# Substitutions in a minibinder for a Trichomonas vaginalis EF hand protein

The surface covered by the binder was a mostly helical patch of leucine, phenylalanine and valine side chains, bordered by polar and charged residues. It belonged to the target, an EF hand family protein from Trichomonas vaginalis.

Target sequence: MSVPTPEQIQKFTRAFNEYDDDRDGYIETSMVERAIRSMGLNPTRQEMNDIMSDISSSNKLSLNGFVYICHHIGCFANTEKQLIKAFQLFDRDGTGMIKKDVARDVLTKLDRPLNDAQLEKLFSALKVDNGFVDIKELAKTLLSQ

Starting minibinder, 77 residues: MSEEEFSLEIFRSAFKLLQSEGSARQALNFLVELLENGKDKKVYSKEIIRRVAEYLYKNTSDPEVREELKRLLEILD

Co-folded model of the target and the binder:
């Protein structure tokens, strides 16, 4: 994961300060999702559940913690979109599906290819329907590995 | 390896596979769409698109596609 740019840090800090009612350098955990969404970030319900689980040991979140979370959401969302677009090269009809064998070929031609065990783990975690897999699920599963 | 490096490897691998199937026109159209389609804009940086366009230019034998890639590379410069 890359480091946030000064412009990103400034953006995240401005959002943080709008929710830091006490001006004590923390925002209430209950306000974190609202602060994240105020910047146009759109984590899924599951992503928010995971974030809240990670910070649930405290009722407050620091600026540094908030910046990390926001940057991670942006990086993961962008990387997921990149993977989806790459696999969409093979989805000319816009079905949202790619042949398993084509996905395997892409993954074995990387500079650092997935080996057979990694490929078996990947495809066993996916629903394969008549030799096709869902591109969005493929991208998400690849990022969770 | 960072997630960005992984996605770049995937992107290059997909284009290598498409290129080997003789689909240089489709690869070019896809790159142009990434640059111009507002929905797809900024999914990949101009630098990444430039690197893939350079790969395609070196590896395609279709003279019309090569000339269009040359023009695309000049815009990305």
């Amino acid at each position: 994961m890359s480091v946030p740019t000064p412009e990103q840090i400034q953006k995240f800090t401005r959002a943080f300060n709008e929710y830091d009612d006490d001006r004590d350098g923390y925002i209430e955990t209950s306000m974190v999702e609202r602060a994240i969404r105020s910047m146009g970030l759109n984590p899924t319900r599951q992503e928010m559940n995971d974030i809240m689980s990670d910070i649930s040991s405290s009722n407050k979140l620091s600026l540094n913690g908030f910046v990390y979370i926001c940057h991670h959401i942006g990086c993961f969302a962008n990387t997921e979109k990149q993977l989806i677009k790459a696999f969409q090269l093979f989805d000319r009809d816009g079905t949202g599906m790619i042949k398993k064998d084509v996905a395997r070929d892409v993954l074995t031609k990387l500079d650092r290819p997935l080996n057979d065990a990694q490929l078996e783990k990947l495809f066993s975690a996916l629903k394969v329907d008549n030799g096709f897999v869902d591109i969005k699920e493929l991208a998400k599963t690849l990022l969770s590995q | 390896m960072s997630e960005e490096e992984f996605s770049l490897e995937i992107f290059r691998s997909a284009f290598k596979l498409l290129q080997s199937e003789g689909s240089a026109r489709q690869a070019l159209n896809f790159l142009v769409e990434l640059l111009e389609n507002g929905k797809d804009k900024k999914v990949y940086s101009k630098e990444i698109i430039r690197r893939v366009a350079e790969y395609l230019y070196k590896n395609t034998s279709d003279p019309e596609v090569r000339e269009e890639l040359k023009r695309l590379l000049e815009i990305l410069d």

All structures and binding outcomes here were computed, not measured. Each step made its substitutions in the best design so far, called the baseline.

## Step 1: F6→R + A14→E

As a binder of the target, the F6→R + A14→E variant was predicted to be far inferior to the baseline. In the binder's first helix, F6 had rested against target L142 and A14 against target F90. The variant could not be placed reliably. Putting charges against hydrophobic side chains was probably costly, but the pairing hid each substitution's share.

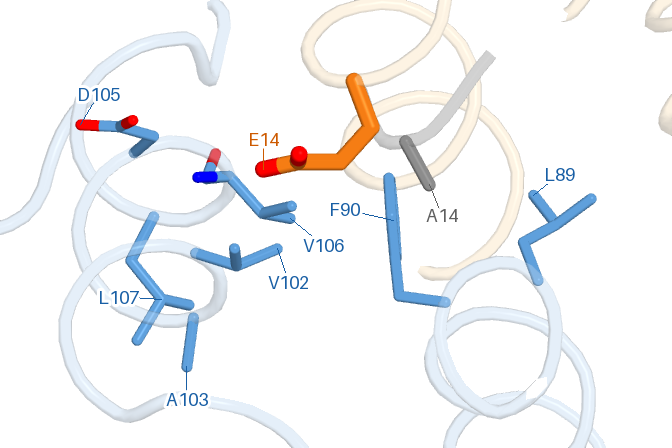
A14→E laid onto the earlier pose near target F90, V102 and V106, with the old side chain gray, the new one orange and target residues blue. The close-ups each come from a single predicted structure, whose polar contacts are dashed; some don't hold up in repeat predictions, and the text doesn't count them.

## Step 2: V43→L + Y44→W

Between the baseline and the V43→L + Y44→W variant, the better predicted binder was the baseline. Both original loop residues had hydrogen-bonded with target Q82, V43 through its backbone, and V43 had also touched target K81 and K85. Larger side chains may have crowded this spot, though no dependable pose emerged to check that.

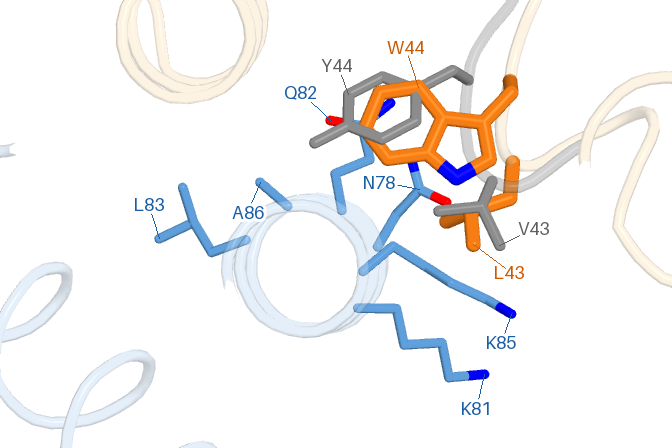
V43→L + Y44→W beside target K81, Q82 and K85.

## Step 3: E4→Q + Y44→H

Carrying E4→Q + Y44→H, the binder formed a weaker modelled interaction than the baseline did. E4, early in the first helix, had hydrogen-bonded to target S2, and Y44 to the backbone of target Q82. The variant's placement was uncertain, and either the lost charge or the smaller ring could have been responsible.

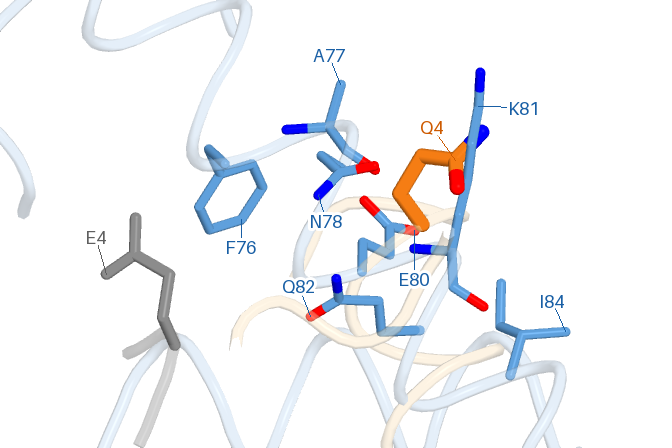
E4→Q laid onto the earlier pose, with target N78, K81 and Q82.

## Step 4: Q26→M

The computed outcome of Q26→M was a less stable complex. Q26, in the binder's second helix, had lain against target R92 and hydrogen-bonded to it. Methionine offered similar length without the amide, so losing that bond was a plausible cause, although the new contacts could not be established.

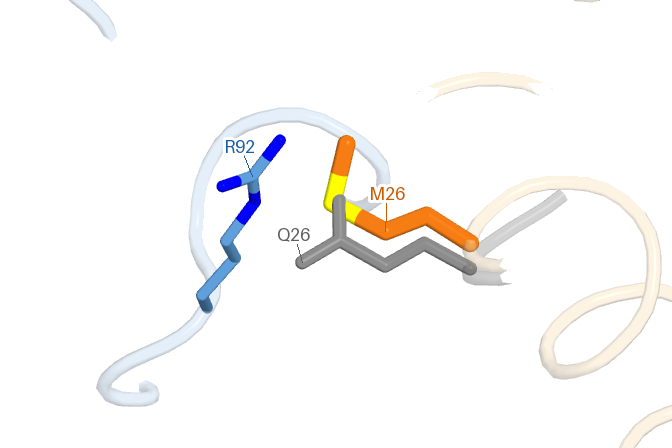
Q26→M laid onto the earlier pose beside target R92.

## Step 5: Q19→V

With Q19→V, the modelled complex seemed more tightly bound, and the variant became the baseline. Neither side chain at this first-helix position made steady contact with the target. The binder's neighbouring L18, however, now reached target L89 and F90, suggesting an indirect benefit from a small adjustment of the helix.

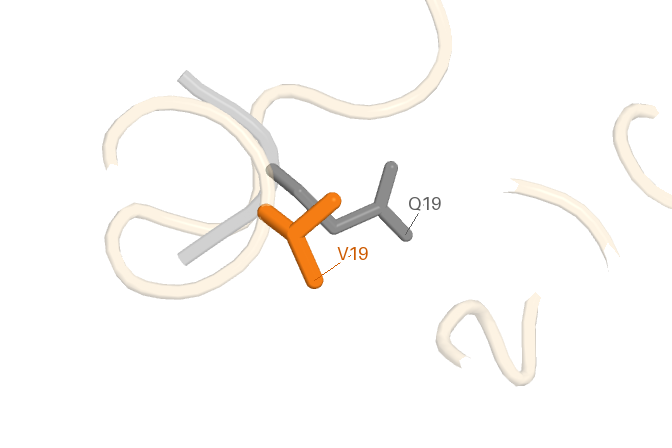
Q19→V, with no target residue near enough to draw.

## Step 6: S23→L

S23→L weakened predicted binding. S23, in the loop between the binder's first two helices, had only grazed target R92, and the variant had no reliable pose. The contacts did not explain the loss, though a small polar residue may have suited the turn better than leucine.

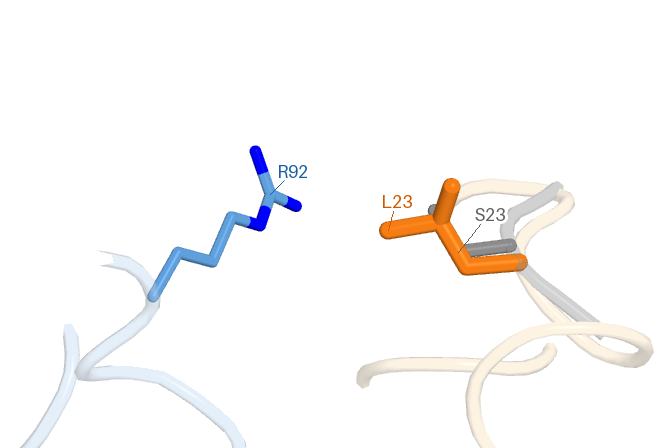
S23→L near target R92.

## Step 7: S13→Q

For binding the target, S13→Q was predicted to make the design far inferior to the baseline. From the middle of the first helix, S13 had hydrogen-bonded to the backbone of target V106 and nestled against V106 and K109. Serine's short reach implied a close approach, probably leaving no room for glutamine. The variant could not be positioned with confidence.

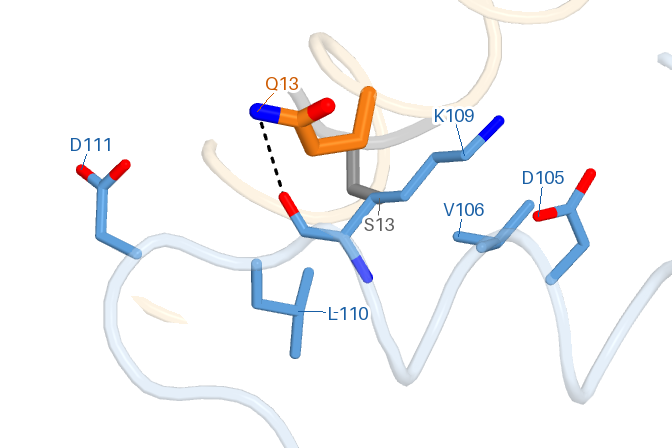
S13→Q among target V106, K109 and L110.

## Step 8: F11→Y

Of the baseline and the F11→Y variant, the baseline was by far the better predicted binder. F11, in the first helix, had covered target A86. Tyrosine added only a hydroxyl, which may have lacked space or a hydrogen-bond partner there. No trustworthy pose was available to distinguish these possibilities.

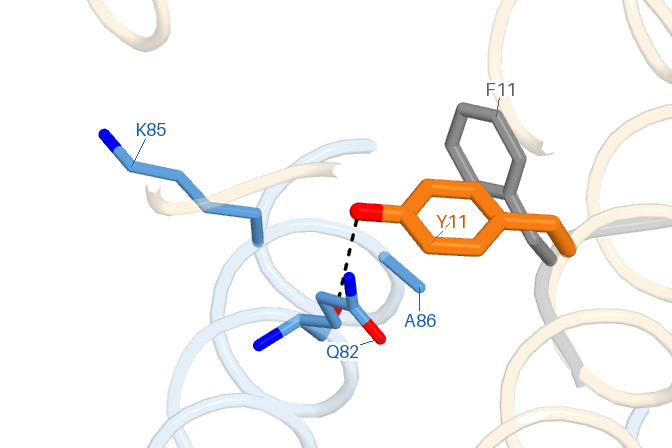
F11→Y beside target Q82, K85 and A86.

## Step 9: E9→D

Carrying E9→D, the binder formed a stronger predicted interaction, and the substitution joined Q19→V in the baseline. E9, in the first helix, had touched target D111 and hydrogen-bonded to its backbone. D9 kept those contacts, met target L110 and bonded to the backbone of target R112, while binder E4 lost its bond to target S2.

The shorter side chain probably fitted the backbone of this target loop better. Its negative charge still sat near that of D111, so escape from repulsion was not an evident explanation.

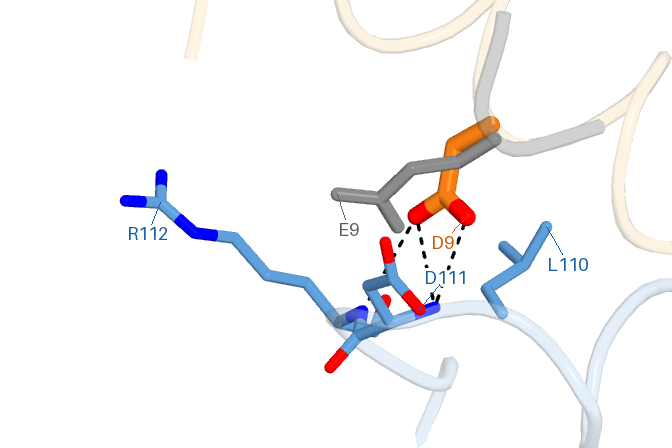
E9→D with the old binder laid onto the new pose, beside target L110, D111 and R112.

## Step 10: L17→I + L18→A

The computed outcome of L17→I + L18→A was a much more stable complex, and both first-helix substitutions were carried forward. I17 retained leucine's contacts with target F90, D105 and K109 and added V106. A18 only brushed target L89 and F90, where L18 had made fuller contact.

Elsewhere, binder K16 gained a hydrogen bond to the backbone of target K109, binder F30 reached target Q88, and binder E21 approached the like-charged target D105. Isoleucine's shape, the room freed by alanine, or both may have let the helix settle better.

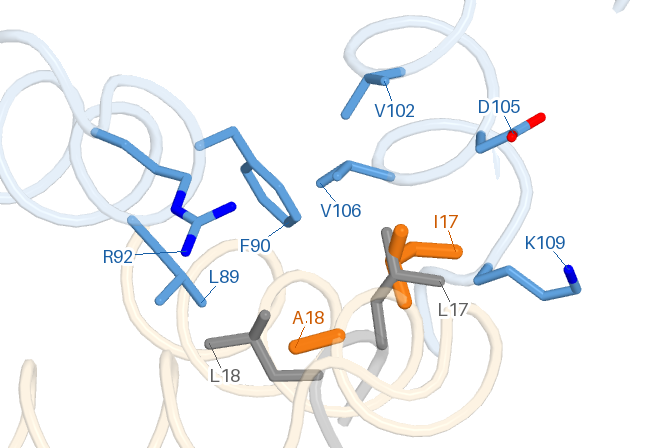
L17→I + L18→A facing target L89, F90, D105, V106 and K109.

## Step 11: K16→R

With K16→R, the modelled complex seemed more loosely bound. Like lysine at this first-helix position, arginine hydrogen-bonded to the backbone of target K109 and formed a salt bridge with target D111. The unchanged contacts left the loss unexplained.

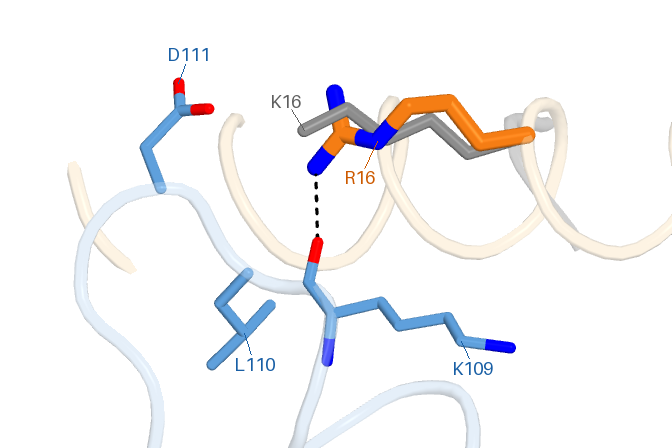
K16→R beside target K109, L110 and D111.

## Step 12: F6→R

F6→R on its own greatly weakened predicted binding. Phenylalanine had sat against target L142, which arginine scarcely reached, and binder K16 lost its bond to the backbone of target K109. A charged group was presumably a poor replacement for a ring against leucine. This substitution could therefore have contributed to the loss in step 1, though the effect of A14→E remained unknown.

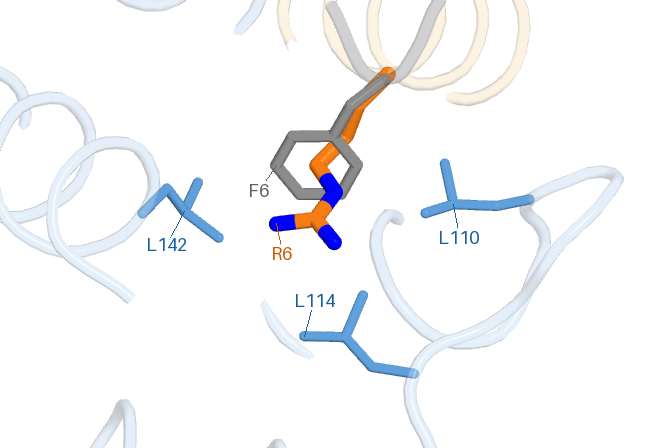
F6→R near target L110, L114 and L142.

## Step 13: L34→Q

In terms of predicted binding, L34→Q made the design far inferior to the baseline. L34, in the second helix, had leaned on target K85, whereas glutamine hardly met it. Binder D40 lost its salt bridge to that lysine, binder F30 its contact with target Q88, and binder K16 its bond to target K109.

New contacts from binder A18 to target L89 and binder V43 to target K81 did not compensate. Leucine may have supported the hydrocarbon stem of K85, holding its charged tip in place.

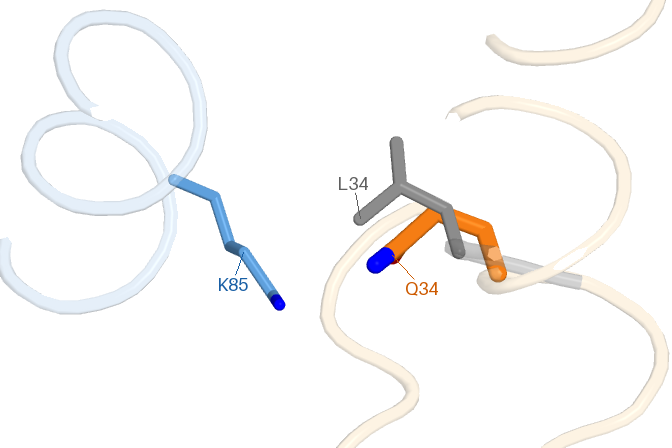
L34→Q beside target K85.

## Step 14: M1→Y

Between the baseline and the M1→Y variant, the prediction favored the baseline by a wide margin. Both side chains at the binder's N terminus lay against target R112. The salt bridge from binder D40 to target K85 disappeared, but the local contacts gave no clear reason for so large an effect.

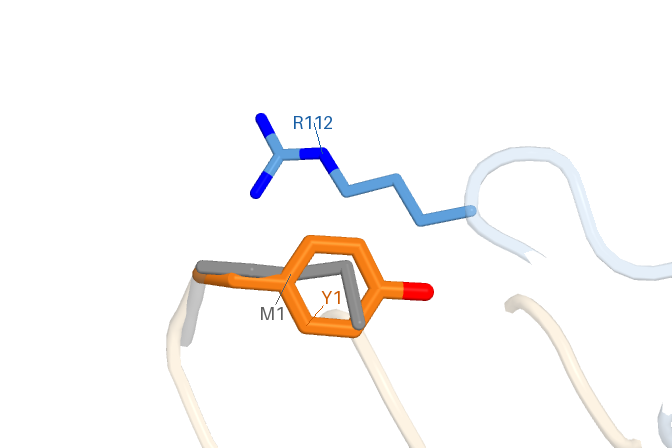
M1→Y beside target R112.

## Step 15: S23→L + Y44→G

Carrying S23→L + Y44→G, the binder was expected to interact far more weakly than the baseline. Of these loop residues, S23 had no steady target contact, while Y44 had touched target Q82 and K85 and bonded to the Q82 backbone. No reliable pose emerged. Glycine removed the ring and probably loosened the loop, but S23→L had already been unfavorable alone, so the loss could not be assigned wholly to Y44→G.

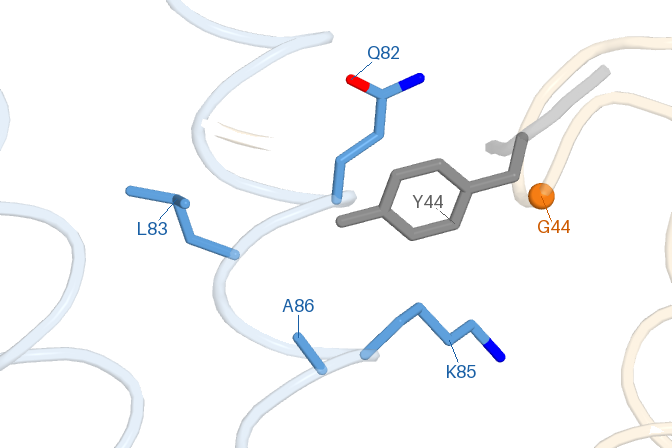
Y44→G near target Q82, K85 and A86.

## Step 16: M1→P + Q26→R

The predicted outcome of M1→P + Q26→R was a strongly destabilized complex. P1 still touched target R112. R26 kept glutamine's bond to the backbone of target L89, but replaced the hydrogen bond to target R92 with a close approach of positive charges. Binder F30 and L34 also parted from target K85, and binder K16 lost its bond to target K109. Repulsion was a plausible cause, although the proline's share was not isolated.

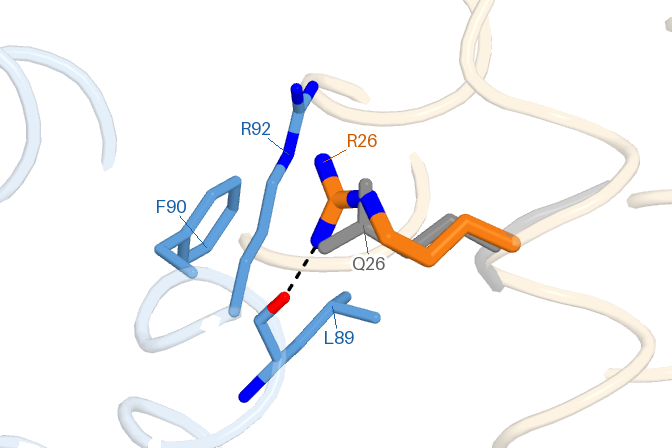
Q26→R beside target L89, F90 and R92.

## The final design and what this target wanted

The best design came from step 10 and carried E9→D + L17→I + L18→A + Q19→V. It had a confidently modelled interface and was predicted to bind far better than the start.

Final sequence: MSEEEFSLDIFRSAFKIAVSEGSARQALNFLVELLENGKDKKVYSKEIIRRVAEYLYKNTSDPEVREELKRLLEILD

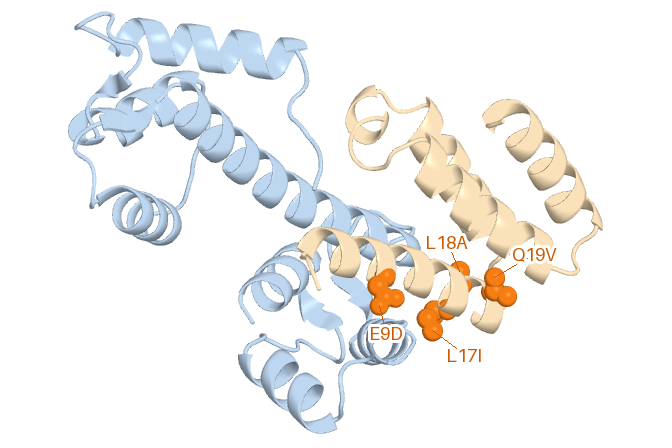
The whole final complex, with the target pale blue, the binder pale orange and side chains differing from the start as orange spheres.

The predictions favored a first helix with a hydrophobic face. Binder F6, I10, F11, A14, F15 and I17 covered target L83, A86, F87, L89, F90, V106, L110 and L142, although I10 and F15 were never varied. Fit appeared to matter more than bulk, with serine preferred at binder position 13, isoleucine and alanine together at 17 and 18, and valine at 19, away from the target.

Around that core, the favored design placed D9, R12 and K16 along the target loop from K109 to R112, and the neutral amide of Q26 at target R92. Binder F30, L34, D40, V43 and Y44 surrounded target K85 with hydrophobic contacts and a salt bridge.

The predictions argued against arginine at binder position 6, a longer side chain at 13, added polarity at 11 or 34, leucine at 23, and giving up the amide at 26. Every replacement of Y44 came in a losing pair, which suggested keeping it without proving its role. Even preserved local contacts were no guarantee, since K16→R and M1→Y both lowered predicted binding.